# Mutating a nanobody against a Micromonosporaceae ATP-binding protein

The site on this ATP-binding protein from Micromonosporaceae posed a problem of mixed chemistry. Its largely helical surface placed acidic side chains close to leucines, a tryptophan, histidines and arginines, so a binder had to cover nonpolar patches without leaving nearby polar groups unpartnered. All structures and outcomes described here came from computation, and no affinity was measured.

Target sequence, possibly one domain of the protein: MGEDRQPQRDRASPPSAGPEAADLLDEPFTAATVTELRHLLAAHVASSGLTGDPADDFVLAVHELVTNAVRHGGGIGRLHLSRCDGVLRCTVTDYGAGQDDVPVDLPDADVPGGRGLWLAHHLTGTLALRRRPDGLAATVSAHLPAAPPDAGTGVGATRRG

Starting nanobody (VHH): QVQLQESGGGLVQPGGSLRLSCAASGSYSIALLMGWYRQTPGNQRELVATINYNGSTVYADSLKGRFTISRENAENTVYLQMNSLKPEDTAIYYCKYRLLLPKTDVGSYWGQGTQVTVSS

In silico complex, binder last:
Amino acid sequence: MGEDRQPQRDRASPPSAGPEAADLLDEPFTAATVTELRHLLAAHVASSGLTGDPADDFVLAVHELVTNAVRHGGGIGRLHLSRCDGVLRCTVTDYGAGQDDVPVDLPDADVPGGRGLWLAHHLTGTLALRRRPDGLAATVSAHLPAAPPDAGTGVGATRRG
Amino acid sequence: QVQLQESGGGLVQPGGSLRLSCAASGSYSIALLMGWYRQTPGNQRELVATINYNGSTVYADSLKGRFTISRENAENTVYLQMNSLKPEDTAIYYCKYRLLLPKTDVGSYWGQGTQVTVSS
């Protein structure tokens, strides 16, 4: 949206009472820190109310984006997880060789890094790529359930073949 | 048709070790995510560890250092090495695979579970 939207200084403290945009995680990362980042991501996704296969798919998709940033995007990146209007959104930005600021197509799966990007899109149906002057931004999203049951029987109580 | 075969559970004394294995058979392209979960009566199934197809792992915080997940790609098998076992590790252990199937469908498959009992 608009370029100069001021940060809300008087936002209600977490947890918020209503469905507002919220930054859940905003972390730089390197190859040395990705293991902790992956655990932190999984914890925040679980706290958001996303569970089961959709949560596994979302976390796996983000892991693919983080792996691409480390292996193919210069080794350093930033992860931003947010929630807005019932949508969980994660953007992974790398700081490799930037070029244009235009959307890019999904690369073939056999191009280095392309298989992970293909999987991120296939698992979520939501992958969006933008080439930036300072790198690549990759975003995946998931719809949150309307009211998570905090009395929490986990998915482990059901058996499925 | 995909089938999972778990093995390696049983009775062990405290401080002992067990190695669980779970082999996947049937038609699939890639095992995207493989993992182990455990469950005690009256409780929900909890994560023990996962490993994805790139080799990245996630562990439950309380189990890291005692348990190690690994995989053997040539045999489509995931392992859980369990060391320094304690009575509170007694549970049914389930493997789970998240698979990419031949026509690009994605599915989840669970093993039948294998009992681990640590007697004290």
């Amino acid at each position: 949206m608009g370029e100069d939207r001021q940060p809300q200084r008087d936002r209600a403290s977490p947890p918020s009472a209503g469905p507002e945009a919220a930054d859940l995680l905003d972390e730089p990362f390197t190859a040395a820190t990705v293991t902790e980042l992956r655990h932190l991501l999984a914890a925040h996704v679980a706290s958001s109310g996303l569970t089961g296969d959709p949560a596994d798919d979302f976390v796996l998709a983000v892991h693919e984006l983080v792996t691409n940033a480390v292996r193919h995007g210069g080794g350093i990146g930033r992860l931003h997880l947010s929630r807005c209007d019932g949508v969980l959104r994660c953007t992974v930005t790398d700081y490799g060789a930037g070029q244009d600021d235009v959307p890019v197509d999904l690369p073939d799966a056999d191009v280095p890094g392309g298989r992970g990007l293909w999987l991120a899109h296939h698992l979520t149906g939501t992958l969006a790529l933008r080439r930036r002057p300072d790198g690549l931004a990759a975003t995946v999203s998931a719809h949150l359930p309307a009211a998570p049951p905090d009395a929490g029987t986990g998915v482990g109580a059901t058996r499925r073949g | 048709q995909v089938q999972l075969q778990e093995s390696g559970g049983g009775l062990v004394q405290p401080g002992g070790s067990l190695r669980l294995s779970c082999a996947a058979s049937g038609s699939y392209s890639i095992a995207l995510l493989m993992g182990w979960y455990r469950q005690t009566p009256g409780n929900q199934r909890e994560l023990v560890a996962t490993i994805n197809y790139n080799g990245s792992t996630v562990y439950a915080d309380s189990l890291k250092g005692r348990f190690t997940i690994s995989r053997e790609n040539a045999e489509n098998t995931v392992y859980l090495q369990m060391n320094s076992l304690k009575p509170e590790d007694t549970a049914i252990y389930y493997c789970k695979y998240r698979l990419l199937l031949p026509k690009t469908d994605v599915g989840s498959y669970w093993g039948q579970g294998t009992q681990v009992t640590v007697s004290s």

Residues were numbered sequentially along each chain, without an antibody numbering scheme. Each mutant was made from, and compared with, the parent sequence, meaning the best design up to that point.

## S108G

S108G was predicted to be highly unfavorable for binding. In the parent, S108 in the binder's CDR3 formed a hydrogen bond with target D53, whereas the mutant could not be placed reliably on the target. Glycine removes the hydroxyl and loosens the backbone, and either change may have contributed.

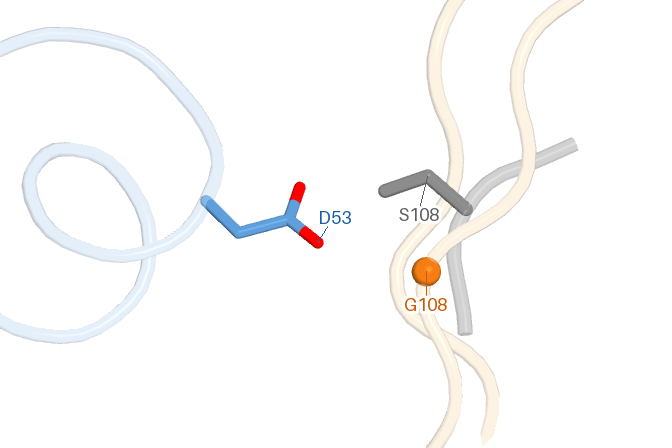
S108G beside target D53, with the old side chain gray, the new one orange and target residues blue. These views use one predicted model apiece and draw its polar contacts as dashes; the text counts only contacts that most of the models share.

## L100I

Predicted affinity for the L100I mutant fell sharply. Binder L100, in CDR3, had rested against target W118, but no dependable binding mode emerged with isoleucine. The two residues are equally large and similarly hydrophobic, which suggested that branching next to the backbone suited this loop poorly.

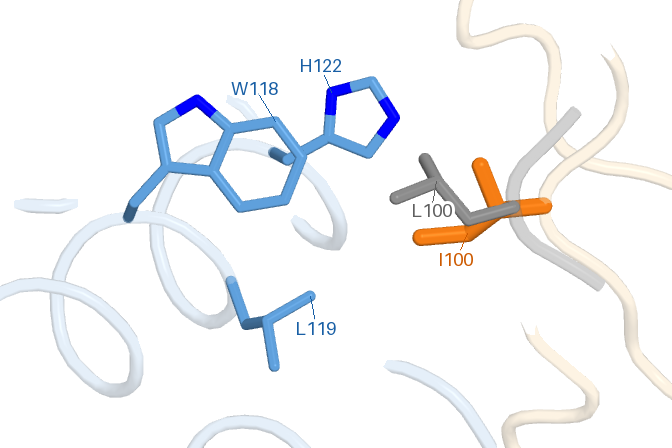
L100I with target W118, L119 and H122.

## Y53V

The Y53V mutant was set against the parent sequence, and its modelled binding proved far inferior. Binder Y53, in CDR2, had hydrogen-bonded to target E64 and packed against target E64, R115 and L119. Valine offers neither the reach of the ring nor its hydroxyl, a plausible reason why the mutant gave no trustworthy complex.

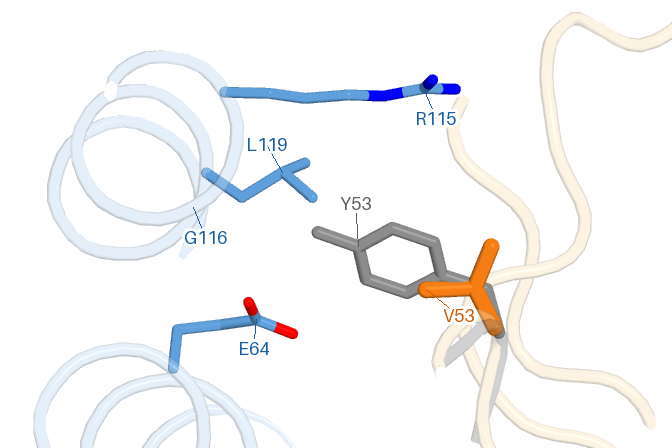
Y53V laid onto the parent pose, with target E64, R115, G116 and L119.

## V106T

The predicted effect of V106T was strongly unfavorable. Binder V106, in CDR3, had lain against target L123, and the mutant's placement was uncertain. Threonine keeps the shape of valine but exchanges a methyl for a hydroxyl, which was probably costly to bury against a leucine.

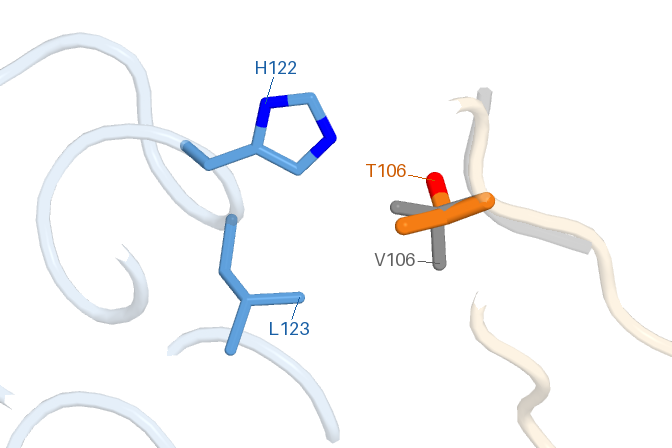
V106T with target H122 and L123.

## Y53I

Computed affinity dropped steeply for Y53I. As with valine, no reliable complex was obtained. Isoleucine adds a carbon but still cannot reproduce the tyrosine's hydrogen bond to target E64. Together, the two mutants implied that aliphatic bulk was no substitute for a long, flat side chain with a polar tip.

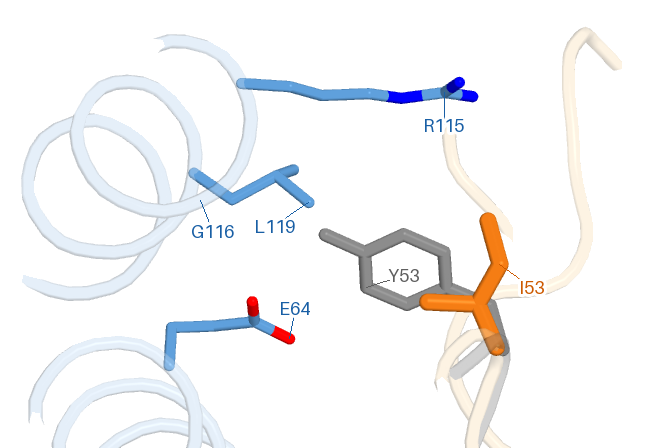
Y53I superimposed on the parent pose, with target E64, R115, G116 and L119.

## Y59D

Compared with the parent, the Y59D mutant showed superior predicted binding. This CDR2 position made a backbone hydrogen bond to target H39 both before and after the mutation, so the contacts did not explain the gain. The tyrosine ring was evidently dispensable, and Y59D was carried forward.

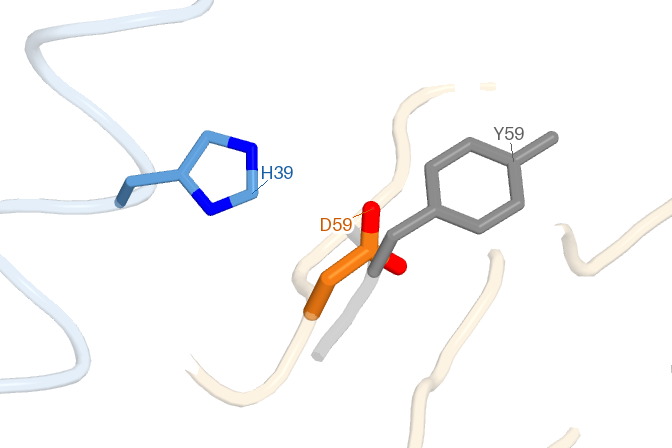
Y59D beside target H39.

## V58I

V58I had essentially no effect on predicted binding. In the current parent, V58 in the binder's CDR2 packed against target A42, and isoleucine did the same. The extra carbon appeared to fit without finding a new partner, and the parent kept its valine.

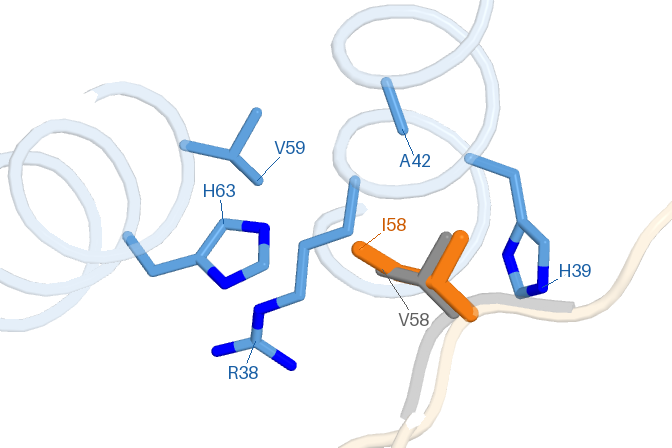
V58I with target R38, H39, A42, V59 and H63.

## L32I

Predicted affinity went down with L32I. Binder L32, in CDR1, had touched target L60 and L119. Isoleucine retained both contacts and added target L123, but the nanobody shifted on the target. The altered branching may have reached the third leucine at the expense of the fit elsewhere, and the mutation was not kept.

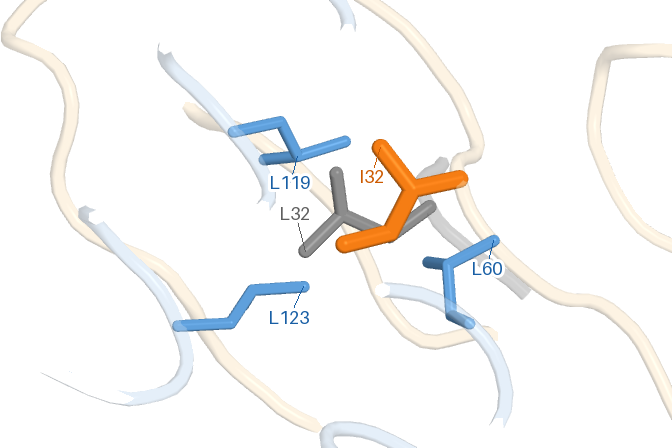
L32I among target L60, L119 and L123.

## D59Y + R98L

The D59Y + R98L mutant was far inferior to the parent in modelled binding. Binder D59 had made the backbone hydrogen bond to target H39, while R98 in the binder's CDR3 had packed against target D53 and formed salt bridges with target D53 and D57. The mutant had no credible docked position.

Because D59Y restored the original tyrosine, this sequence differed from the starting design only by R98L. The starting design had docked, so the loss of the pose pointed to R98L, probably because leucine left two carboxylates without their positive partner.

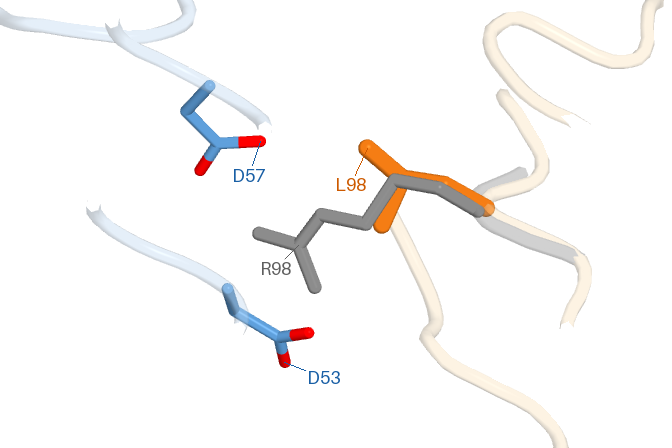
R98L laid onto the parent pose, with target D53 and D57.

## L32Q

L32Q was computed to be very unfavorable. The parent's leucine had sat against target L60 and L119, and no convincing complex was found with glutamine. A polar amide is presumably a poor match for those leucines. Taken with L32I, the result suggested that both hydrophobicity and shape mattered at this binder position.

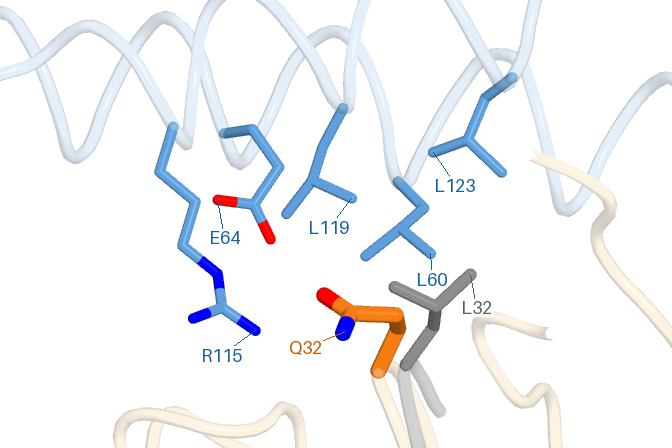
L32Q with target L60, E64, R115, L119 and L123.

## T57Y + V58I

Predicted affinity rose for T57Y + V58I. Binder T57, in CDR2, had only grazed target H39, whereas Y57 packed against it and made a backbone hydrogen bond to target R38. Binder I58 kept the contact with target A42 and also reached target R38. Two further hydrogen bonds appeared, from binder S56 to target H63 and from binder D59 to target H39.

Since V58I alone had been neutral, the gain probably depended on the tyrosine, either by itself or together with the isoleucine. Its ring may have seated this stretch of CDR2 more closely against the helix. Both mutations entered the parent sequence.

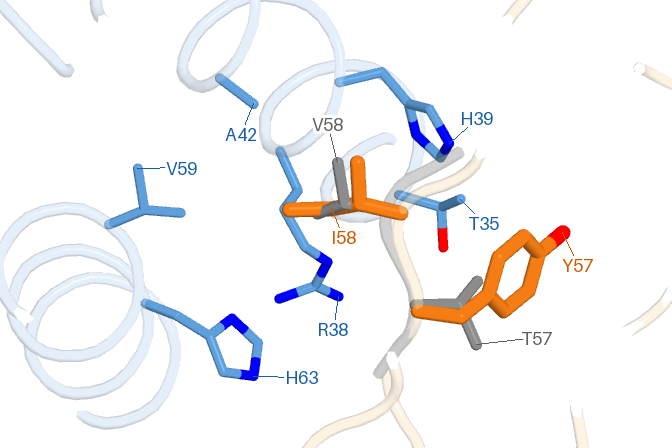
T57Y + V58I with target T35, R38, H39, A42, V59 and H63.

## N54D

Set against the updated parent, the N54D mutant was superior in predicted binding. Binder N54, in CDR2, had hydrogen-bonded to target E64 in the starting design, but by this stage it made only marginal contact with target H63 and E64. Aspartate formed a hydrogen bond to target H63, while binder S56 lost its own bond to that residue. A carboxylate may be a better partner for the histidine than a serine hydroxyl. N54D was retained.

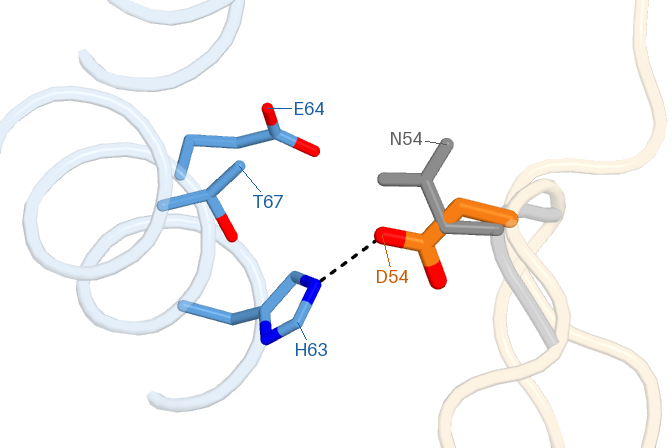
N54D with target H63, E64 and T67.

## N52L

N52L was predicted to be roughly neutral. Binder N52, in CDR2, had packed against target L60, and leucine touched both that residue and target H63. Binder D54 also gained packing against target H63, but binder Y53 lost its contact with target L119. These changes may have offset one another, and the asparagine stayed in the parent.

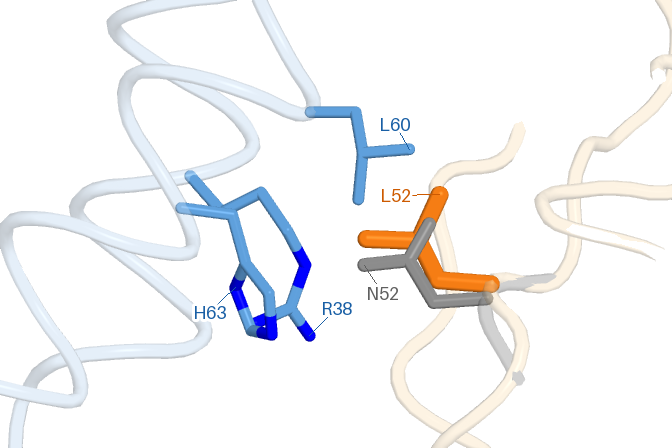
N52L with target R38, L60 and H63.

## D54E + T104V

Computed affinity declined for D54E + T104V. Binder E54 preserved the hydrogen bond to target H63 and gained a salt bridge with target R71, but its charge came close to the like charge of target E64. In the binder's CDR3, V104 kept the backbone hydrogen bond to target H122 and packed against that histidine, losing the contact that threonine had made with target W118.

Charge repulsion, the lost tryptophan contact or both could have caused the decline. Neither mutation was tested alone, and neither was kept.

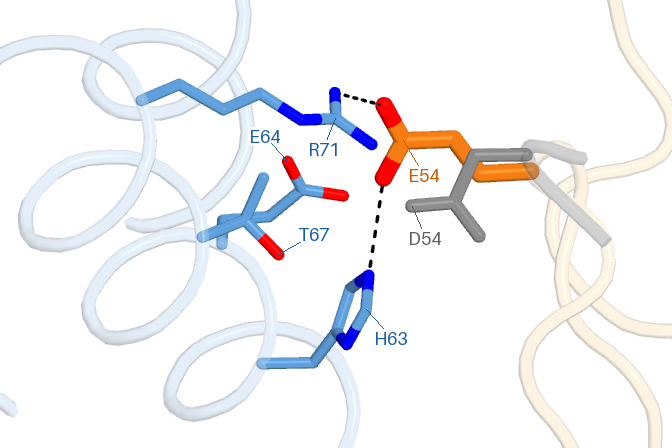
D54E with target H63, E64, T67 and R71.

## D54P

The modelled binding of the D54P mutant was far inferior to that of the parent. Proline gave up the aspartate's hydrogen bond and scarcely met target H63, and the nanobody moved on the target. Binder Y57 lost both its backbone bond to target R38 and its packing against target H39, and binder D59 lost a hydrogen bond to target H39. Proline's restricted backbone probably distorted CDR2, spreading the effect beyond the mutated position.

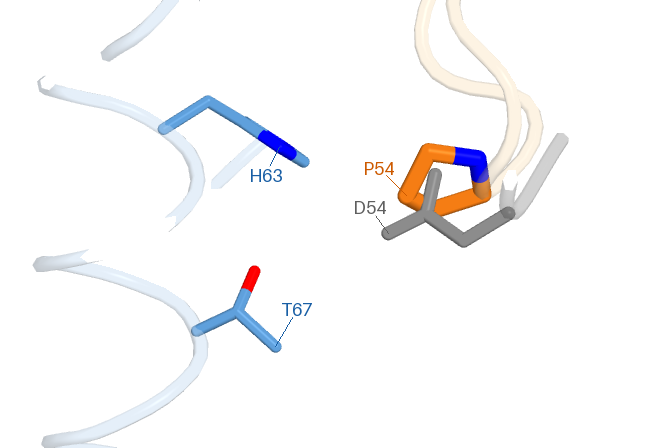
D54P with target H63 and T67.

## S108R

S108R was strongly unfavorable in the prediction. The serine's hydrogen bond to target D53 was present in the parent, but the mutant could not be docked with confidence. Arginine could in principle pair with an aspartate, yet it may have been too large for a spot already served by binder K96 and R98. Together with S108G, this suggested a preference for a small hydrogen-bonding side chain.

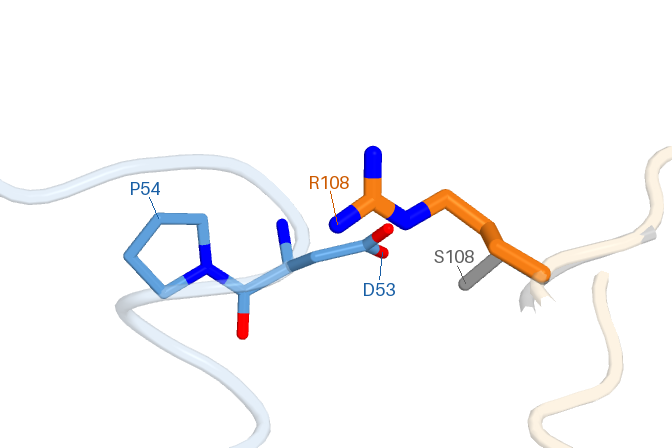
S108R superimposed on the parent pose, with target D53 and P54.

## L33P

Predicted affinity fell a long way with L33P. Binder L33, in CDR1, had packed against target D56 and L60, and the mutant yielded no dependable pose. Proline shortens the side chain and removes the backbone NH, so it may have disturbed both this packing and the local fold.

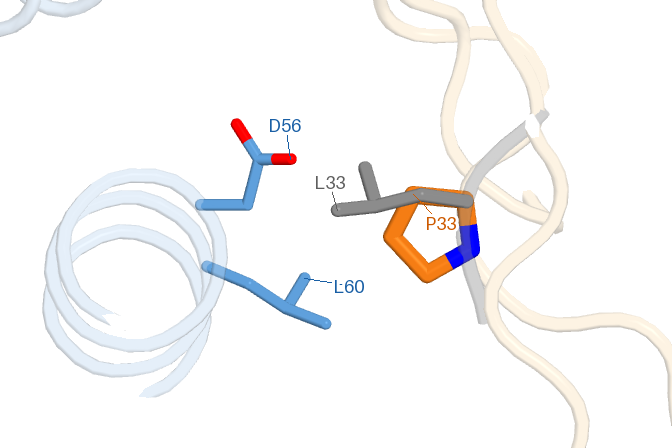
L33P laid onto the parent pose, with target D56 and L60.

## Final design and preferences of the site

The best design overall was N54D + T57Y + V58I + Y59D, with all four mutations in CDR2. Its predicted binding was far better than that of the starting nanobody, and its interface was modelled with confidence.

Final sequence: QVQLQESGGGLVQPGGSLRLSCAASGSYSIALLMGWYRQTPGNQRELVATINYDGSYIDADSLKGRFTISRENAENTVYLQMNSLKPEDTAIYYCKYRLLLPKTDVGSYWGQGTQVTVSS

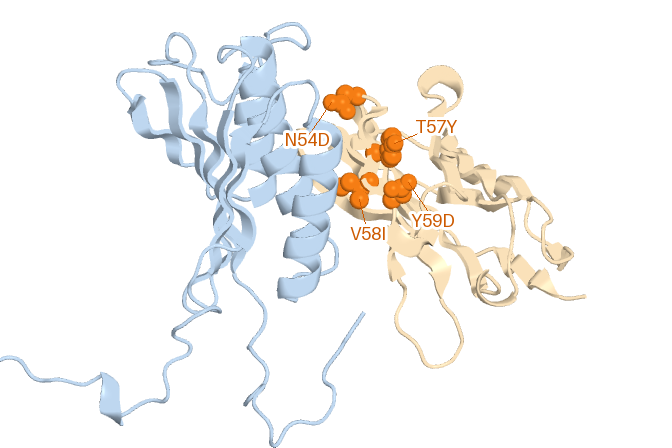
The whole final complex, with the target pale blue, the binder pale orange and side chains that differ from the start shown as orange spheres.

At the target's acidic patch, the predictions favored positive and small polar partners. Binder K96 bridged target D53 and D56, binder R98 bridged target D53 and D57, and binder S108 hydrogen-bonded to target D53. K96 was never varied, so its role rested on contacts alone.

On the nonpolar surface, they favored leucines at binder positions 32 and 33, against target L119 and L60, and valine at 106, against target L123. Binder T104 met target W118 and H122. Leucine was also preferred to isoleucine at binder position 100, although it made no clear contact in the final model.

In CDR2, they favored tyrosine at 53 for target E64 and L119, and aspartate at 54 for target H63. Binder Y57, I58 and D59 together engaged target R38, H39 and A42 through packing and hydrogen bonds. Binder positions 52 and 58 tolerated the alternatives tried.

The predictions argued against polar replacements at binder positions 32 and 106, aliphatic ones at 53 and 98, proline at 33 and 54, and glycine or arginine at 108. Even exchanging leucine for isoleucine was unfavorable at both positions tested, and an added contact did not by itself mean better predicted binding.